# Interface edits in a nanobody designed against a MerR family regulator

The target was a MerR family transcriptional regulator from Actinomycetota.

Target sequence: MRIGELAELTGTTPRTLRYYEEVGLLGSAERRAQGTHRTYTQADVDRVREVIRLRDLLGLSLDQLSQLLEAESARAELRREYRASDDPHRRRQILERGLEHLETQLELVRSRREEIEQLEGELVARRHAVLHELAELGR

Starting nanobody, numbered sequentially along the chain: QVQLAESGGGLVQPGGSLRLSCSASGGDGVIDSMGWYRQAPGKQRELVASIELFLDSTTNYADSVKGRFTISRDNVEKRVYLEMNNLKPEDTAVYYCNAEEDNEDYWGQGTQVTVSS

Predicted structure:
């Protein structure tokens, strides 16, 4: 399928999809030749839908989302290397590298969580003020 | 420890299709990926397809099955499917479900797929 059909199936635009490709959010770079027409598969539809879901869930910028997913790809490679190794010293090194990527991912997610928690606190304070005013008027 | 339940194998003619299913249960660890390997008589077990279950659903395929086989997952259950189309005699093997739980590989009992006229 062409980029226009991909955009329709995923509820986005060709401009947005090109931006996703530019920042590394779409698929394997091995699938395309530079400067030629592009065709897409069902795997690309599924990938775009997952990217949109994560963006909406996390409220991250596309650059931050790219960092999150790059770290996950690196973790997947480390997990494959771990399972291919019997050496406890090498396995320890792999787990330590994986932990660094997890800490990067956690930092991105925790920053968003803290913003939401701050807003919740502000809303709770407003609710308490309104409840106080109602109690005073209800006399 | 995860337990894997497979279904869907059988006998088909060349050019036919089969759908394998595998579900994971009983484990209390983290499952990061699931997939399918196969082993023909006298050969080593080889990857057929795998899918990542966390964050994104990155898929991997053996070159010999690209364009013919499709792996997919159930978003709610720890279940994966392998759609096998345009089957060839060379696809004849025992197919094993695989799950990666807590950085270790776990295996199903295997299901026979036979492609013969």
């Amino acid at each position: 399928m062409r980029i226009g059909e991909l955009a329709e199936l995923t509820g986005t635009t060709p401009r947005t999809l090109r931006y996703y490709e530019e920042v590394g959010l779409l698929g394997s770079a091995e699938r395309r030749a530079q400067g030629t027409h592009r065709t897409y598969t069902q795997a690309d539809v599924d990938r775009v839908r997952e990217v949109i879901r994560l963006r909406d869930l996390l409220g991250l910028s596309l650059d931050q989302l790219s960092q999150l997913l790059e770290a996950e790809s690196a973790r997947a490679e480390l997990r494959r290397e771990y399972r291919a190794s019997d050496d406890p010293h090498r396995r320890r090194q792999i787990l330590e590298r994986g932990l660094e990527h997890l800490e990067t991912q956690l930092e991105l997610v925790r920053s968003r969580r803290e913003e939401i928690e701050q807003l919740e606190g502000e809303l709770v304070a407003r609710r308490h003020a309104v409840l106080h005013e109602l109690a005073e008027l209800g006399r | 420890q995860v337990q894997l339940a497979e279904s869907g194998g059988g006998l088909v003619q060349p050019g036919g299709s089969l759908r394998l299913s595998c579900s994971a249960s009983g484990g209390d660890g983290v499952i990061d990926s699931m997939g399918w390997y196969r082993q023909a008589p006298g050969k080593q077990r080889e990857l057929v397809a795998s899918i990542e279950l966390f964050l994104d659903s990155t898929t991997n395929y053996a070159d010999s099955v690209k364009g013919r086989f499709t792996i997919s997952r159930d978003n709610v259950e720890k279940r994966v499917y392998l759609e096998m189309n345009n089957l060839k005699p060379e696809d004849t093997a025992v197919y094993y479900c695989n799950a990666e739980e807590d950085n270790e590989d776990y295996w199903g009992q295997g299901t026979q797929v036979t492609v013969s006229s």

All structures and outcomes described here were predicted computationally, and none was measured in an experiment.

## Trial 1: F54L

The CDR2 edit F54L scored below the starting design, which remained the incumbent. Binder Phe54 had rested against target Glu72, whereas Leu54 met target Tyr82 and Leu95 in a different binding orientation. Leucine is still hydrophobic, so the size or flat shape of the phenyl ring may have helped to set the original placement.

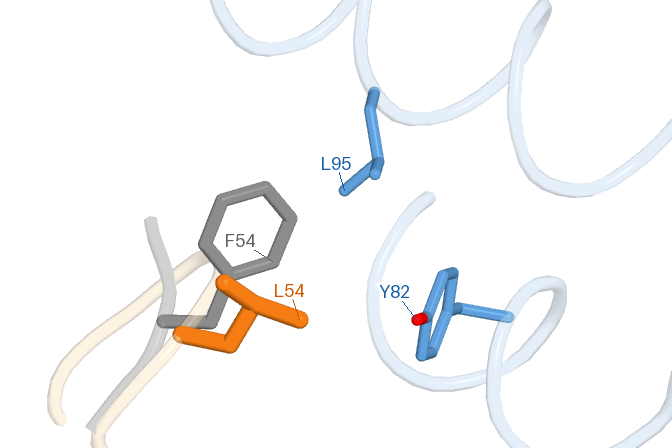
F54L near target Tyr82 and Leu95, with the old binder overlaid on the new pose, the old side chain in gray, the new one in orange and target residues in blue. Throughout, dashed lines are the polar contacts of just the one model drawn; the description keeps to bonds found in a majority of the models.

## Trial 2: S33G and L55P

Combining S33G in CDR1 with L55P in CDR2 gave a far poorer predicted binder. Binder Ser33 had only grazed target Arg79, while Leu55 had contacted target Leu68 and Glu72. The variant could not be placed reliably. Glycine loosens a backbone and proline restricts it, so either edit could have disturbed the loops.

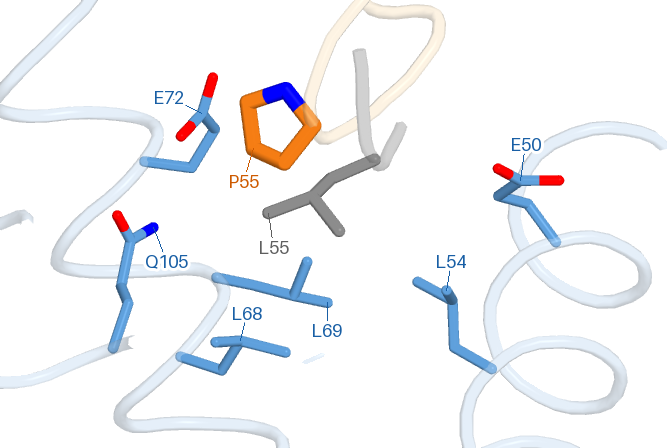
L55P, overlaid on the earlier pose, with target Glu50, Leu54, Leu68, Leu69, Glu72 and Gln105.

## Trial 3: F54Y and E100D

F54Y in CDR2 together with E100D in CDR3 scored far below the incumbent. Binder Phe54 had contacted target Glu72, and binder Glu100 had formed salt bridges with target Arg79 and Arg83. No dependable complex emerged afterward. The shorter aspartate may not have reached both arginines, although the hydroxyl added at position 54 could also have been responsible.

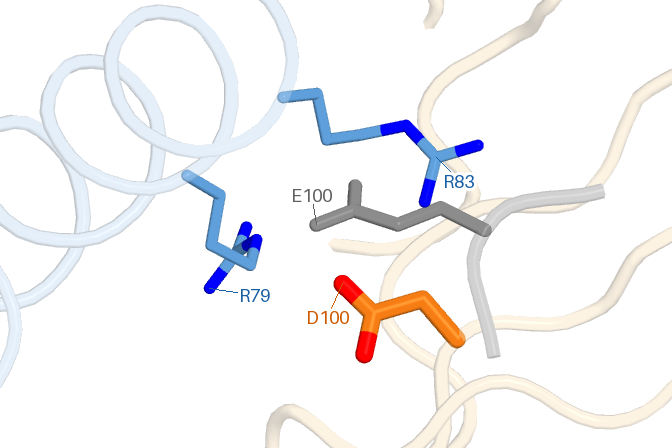
E100D beside target Arg79 and Arg83.

## Trial 4: E100I

E100I, made alone in CDR3, was expected to reduce affinity sharply. Isoleucine has no charge with which to replace the glutamate's salt bridges to target Arg79 and Arg83, and the binder's position became uncertain. This suggested that the arginine pair needed an acidic partner and that hydrocarbon packing was a poor substitute.

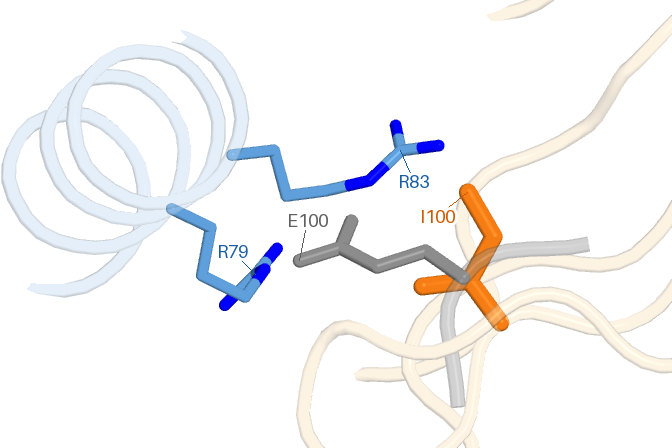
E100I with target Arg79 and Arg83.

## Trial 5: N103Y

The CDR3 edit N103Y scored above the starting design and became the incumbent. Binder Asn103 had leaned on target Tyr82; Tyr103 kept that contact and extended to target Arg79 and Leu95. The broad ring probably covered this patch of aromatic and aliphatic groups better than a small amide could. The gain came even though binder Asp32 and Glu52 now lay near target Glu72, which shares their negative charge.

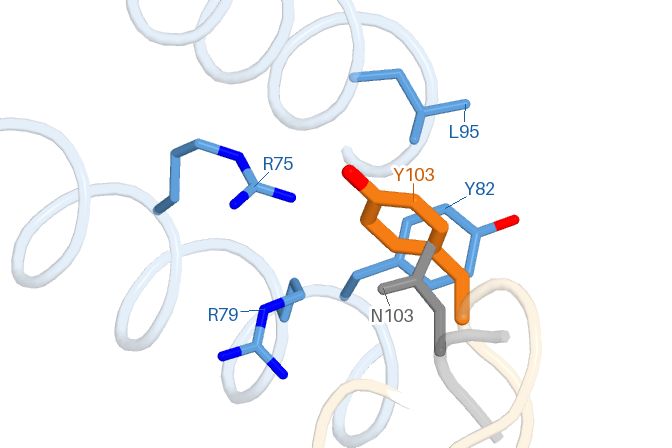
N103Y among target Arg75, Arg79, Tyr82 and Leu95.

## Trial 6: Y103I

Y103I, at the same CDR3 position, produced a much poorer predicted binder than the new incumbent. Tyrosine had spanned target Arg79, Tyr82 and Leu95, but isoleucine yielded no trustworthy arrangement of the two proteins. Hydrophobicity alone appeared insufficient, perhaps because a short, branched side chain lacks the ring's reach and flat face.

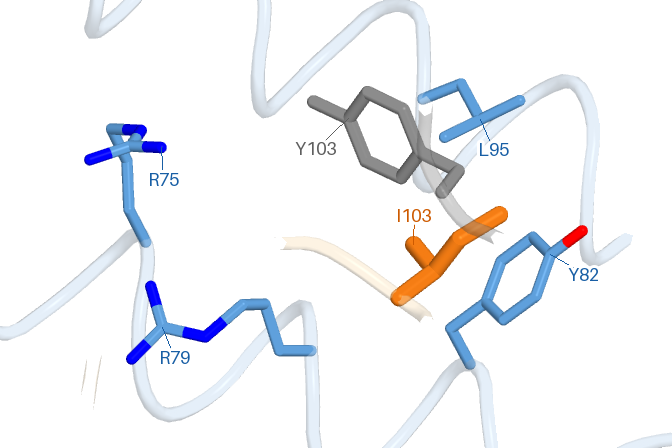
Y103I with target Arg75, Arg79, Tyr82 and Leu95.

## Trial 7: F54Y and E100N

Pairing F54Y in CDR2 with E100N in CDR3 scored far below the incumbent. Binder Tyr54 still met target Glu72, but the neutral Asn100 lost both salt bridges and retained only packing against target Arg83.

The binder also shifted. Its Glu52 moved away from target Glu72 and switched its salt bridge from target Arg79 to Arg80. Its Leu55 left target Leu68 for Glu50 and gained a backbone hydrogen bond to target Arg47. The missing charge at position 100 was a plausible cause, consistent with E100I, though the edits were not separated.

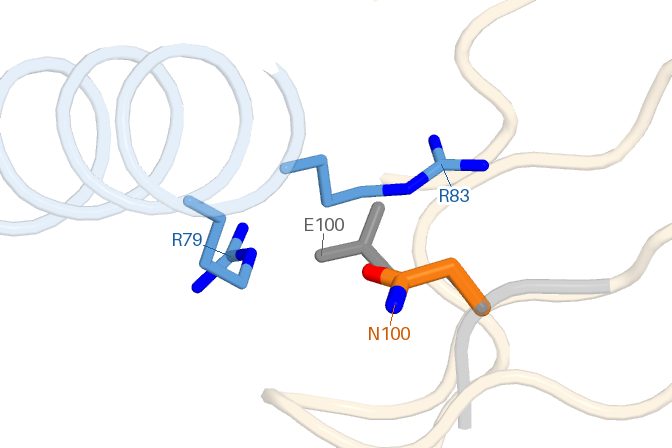
E100N near target Arg79 and Arg83, with the old binder overlaid on the new pose.

## Trial 8: D32W and E100N

D32W in CDR1 with E100N in CDR3 was expected to reduce affinity greatly. In the incumbent, binder Asp32 sat near target Glu72 and formed a salt bridge with target Arg79, while binder Glu100 engaged both Arg79 and Arg83. The variant had no well-defined binding mode. Removing two acids facing the arginines might have explained this, as might the bulk of tryptophan.

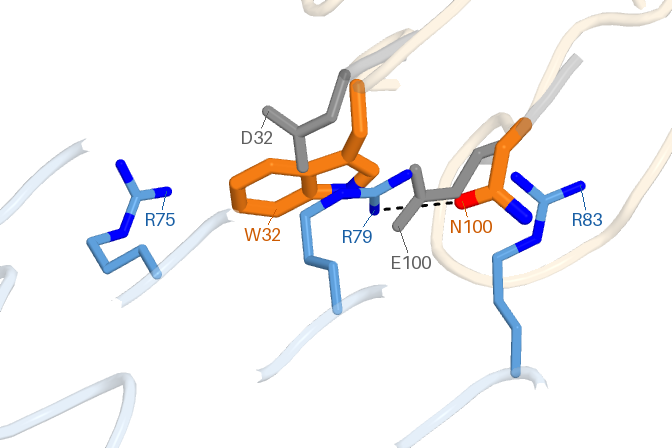
D32W and E100N with target Arg75, Arg79 and Arg83.

## Trial 9: F54R

The CDR2 edit F54R made a far poorer predicted binder. Binder Phe54 had lain against target Glu72, with which an arginine could in principle pair, yet no convincing complex was found. The original contact may therefore have depended on a nonpolar ring lying along the glutamate's carbon atoms, a role ill suited to a flexible, charged group.

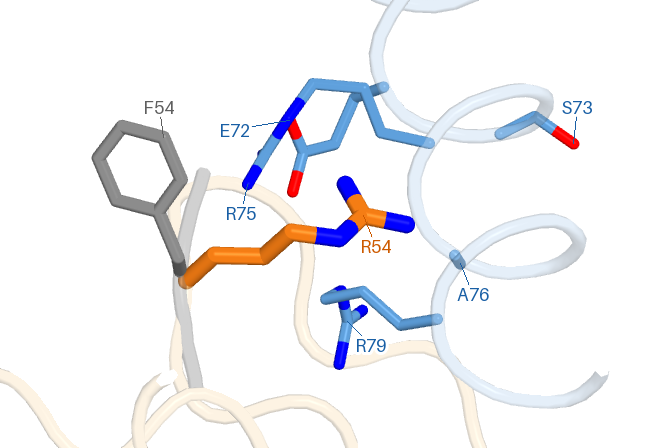
F54R, overlaid on the earlier pose, with target Glu72, Ser73, Arg75, Ala76 and Arg79.

## Trial 10: L55S

With L55S in CDR2, the design scored far below the incumbent. Binder Leu55 had supplied a hydrophobic surface to target Leu68 and Glu72, and the small, polar serine left the docking unresolved. This single edit showed that position 55 mattered in its own right, probably through nonpolar bulk.

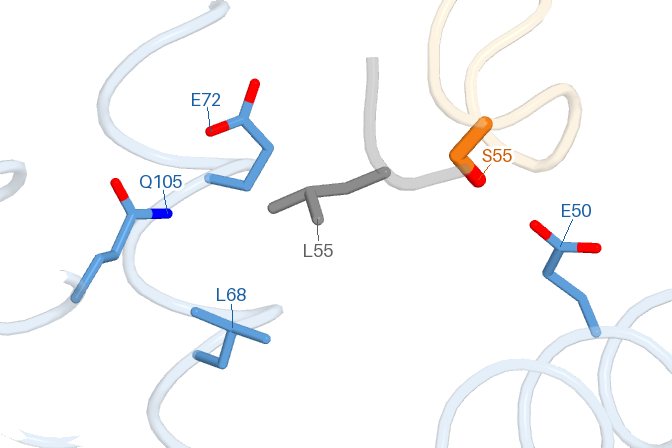
L55S, superimposed on the earlier pose, with target Glu50, Leu68, Glu72 and Gln105.

## Trial 11: D32Y

D32Y in CDR1 was expected to reduce affinity and was not kept. Binder Tyr32 stayed in contact with target Arg79 and removed the like-charge pairing with target Glu72, while binder Leu55 gained a contact with target Leu69. However, the aspartate's salt bridge to Arg79 disappeared. That loss, or the difficulty of accommodating a larger residue, may have outweighed the gains.

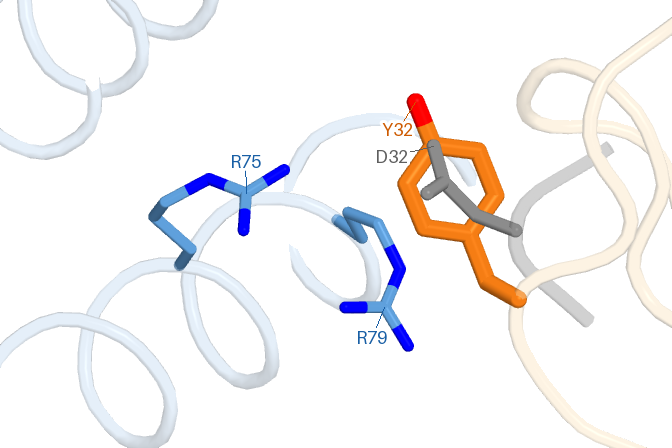
D32Y beside target Arg75 and Arg79.

## Trial 12: S33D and L55G

S33D in CDR1 and L55G in CDR2 together gave a much poorer predicted binder. Binder Ser33 had made only glancing contact with target Arg79 and Arg83, whereas Leu55 had been seated against target Leu68 and Glu72. The variant's placement was unreliable. Losing the leucine was the likelier cause in light of L55S, but the aspartate's own effect remained unknown.

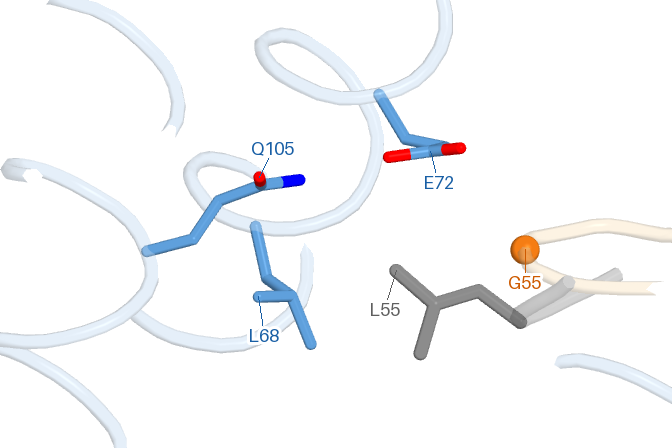
L55G, overlaid on the earlier pose, with target Leu68, Glu72 and Gln105.

## Trial 13: Y103E

The CDR3 edit Y103E scored far below the incumbent. It removed the ring that had covered target Arg79, Tyr82 and Leu95, and no credible bound structure resulted. Although glutamate could complement the arginine's charge, it offered little to the tyrosine and leucine. As with Y103I, the result pointed to the value of aromatic packing here.

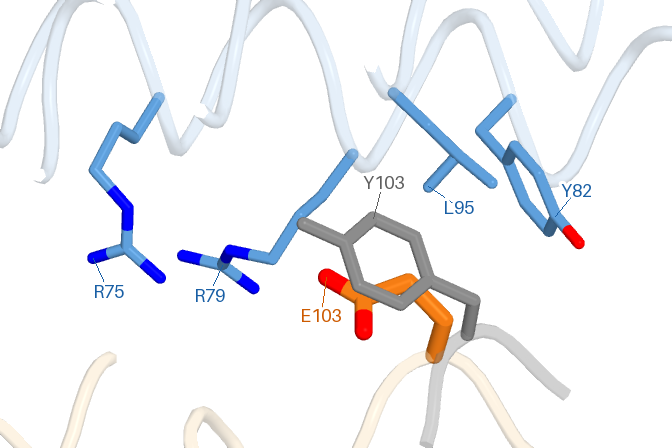
Y103E among target Arg75, Arg79, Tyr82 and Leu95.

## Trial 14: F54H

F54H in CDR2 was expected to reduce affinity substantially. Histidine preserved a ring at the position that had faced target Glu72, but the binder could no longer be positioned with confidence. Aromatic character alone seemed inadequate, possibly because imidazole is smaller and more polar than a phenyl group.

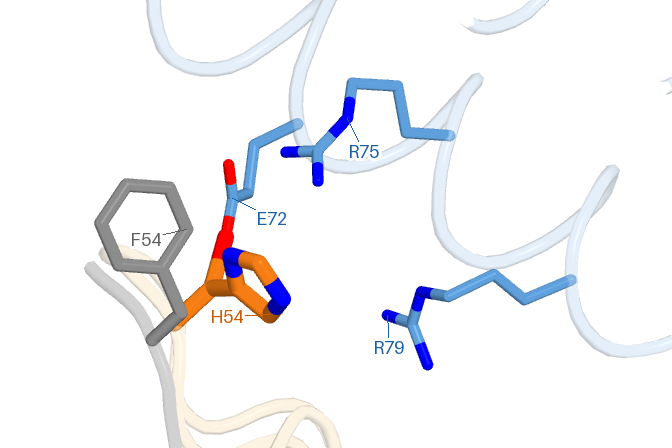
F54H with target Glu72, Arg75 and Arg79.

## Trial 15: D105E

D105E in CDR3 yielded a far poorer predicted binder. Binder Glu105 retained the aspartate's salt bridge to target Arg83 and added packing against it, while binder Glu100 lost its own packing on that arginine. Binder Glu52 also moved away from target Glu72. The longer acid may have competed with Glu100 for space, but these modest changes did not explain the size of the drop.

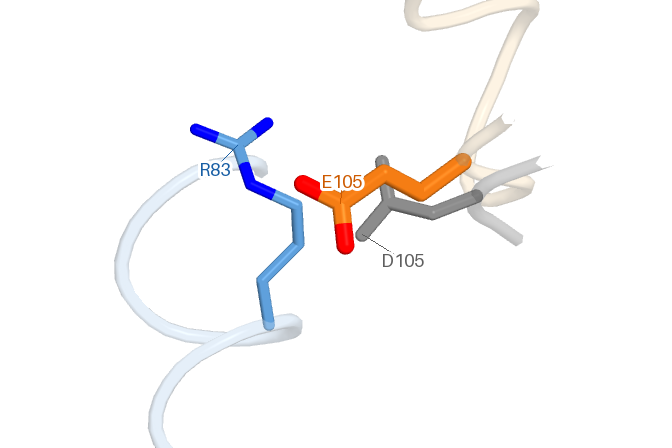
D105E beside target Arg83.

## Trial 16: D56V

The CDR2 edit D56V was expected to enhance affinity and was carried forward with N103Y. Binder Asp56 had formed a salt bridge with target Arg47 while resting against the acidic target Glu50. Val56 instead packed against target Arg47 and Leu69. Binder Leu55 also reached Leu69, and binder Thr58 gained a hydrogen bond to Arg47. Better nonpolar packing, and perhaps the removal of an acid beside Glu50, appeared to more than repay the lost salt bridge.

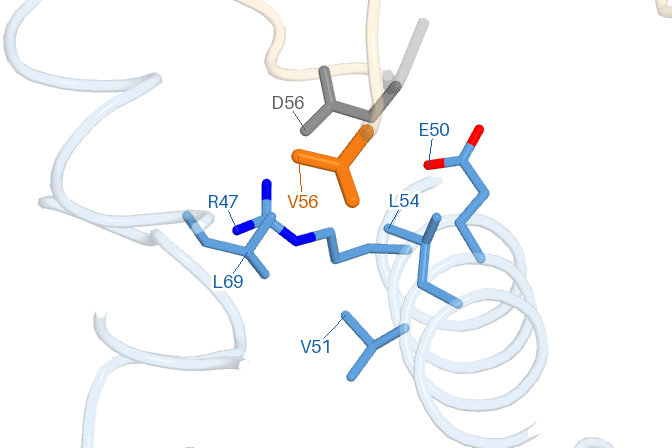
D56V with target Arg47, Glu50, Val51, Leu54 and Leu69.

## Trial 17: V30I and S57Y

V30I in CDR1 with S57Y in CDR2 scored above the incumbent, and both edits were retained. Binder position 30 had no consistent target contact before or after. Binder Ser57 had hydrogen bonded to target Glu50, whereas Tyr57 lay against target Asp46 and Glu50.

Elsewhere, binder Glu52 gained contact with target Ala76 and drew away from Glu72, binder Leu55 exchanged target Leu68 for Glu50, and binder Val56 gained a backbone hydrogen bond to target Arg47. Binder Asp32 lost its salt bridge to target Arg79. The tyrosine's wider surface was a plausible contributor, but neither edit was tested alone.

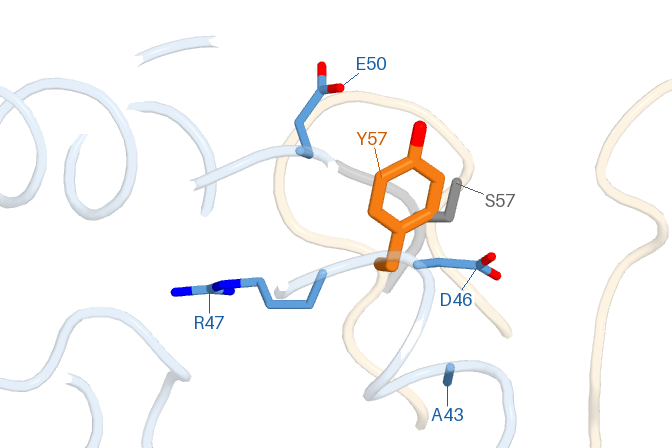
S57Y with target Ala43, Asp46, Arg47 and Glu50.

## Trial 18: E104L

E104L in CDR3 scored about level with the incumbent and was not adopted. Binder Glu104 had formed a salt bridge with target Arg91 in the starting design, but by this stage it only brushed target Arg83 and Arg91. Leu104 made no persistent contact, suggesting that this side chain now contributed little.

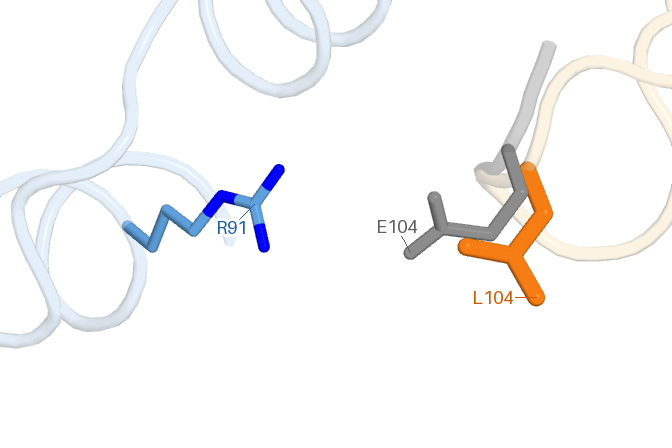
E104L with target Arg91.

## The resulting design

The best design came from trial 17 and carried V30I, D56V, S57Y and N103Y. It scored far above the starting nanobody, and its interface was predicted with confidence.

Final sequence: QVQLAESGGGLVQPGGSLRLSCSASGGDGIIDSMGWYRQAPGKQRELVASIELFLVYTTNYADSVKGRFTISRDNVEKRVYLEMNNLKPEDTAVYYCNAEEDYEDYWGQGTQVTVSS

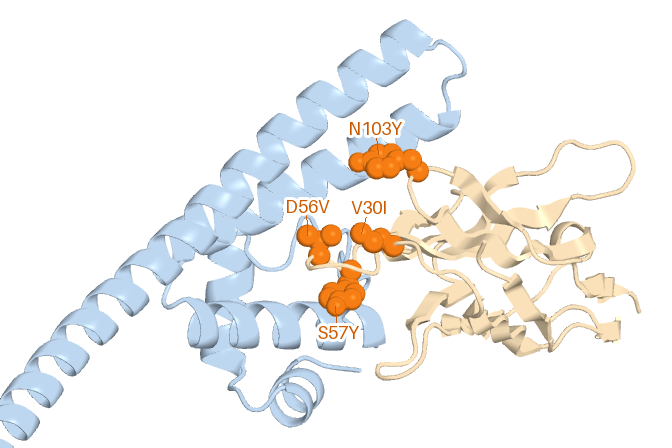
The whole final complex, with the target in pale blue, the binder in pale orange and the side chains that differ from the start as orange spheres.

## What the predictions favored

On this largely helical site, the predictions favored acidic binder residues opposite the target's cluster of arginines. In the final complex, binder Glu52 paired with target Arg79 and Arg80, Glu100 with target Arg79 and Arg83, and Asp105 with target Arg83. Length appeared to matter as well as charge, since glutamate was a poor replacement at position 105. Binder Asp32, against target Arg79, was preferred to tyrosine. At binder position 103, a tyrosine covering target Arg79, Tyr82 and Leu95 outperformed asparagine, isoleucine and glutamate.

In CDR2, the predictions favored a run of hydrophobic and aromatic side chains. Binder Phe54 lay against target Glu72, Leu55 against target Glu50, Leu54 and Glu72, and Val56 against target Arg47, Leu69 and Glu72. Binder Tyr57 covered target Asp46 and Glu50, although its benefit was seen only alongside V30I. The binder's framework residues Thr70, Ser72 and Arg73 met target Thr41, Gln42 and Asp46 respectively, the last through a salt bridge, but like Glu52 they were never varied.

The predictions argued against removing the acid at binder position 100, lengthening the one at 105, giving up the ring at 103, or placing polar side chains at 54 and 55. They also cautioned against choosing a side chain by charge alone, because binder positions 54, 56 and 103 all faced charged target residues yet fared better with an uncharged packing surface than with the opposite charge.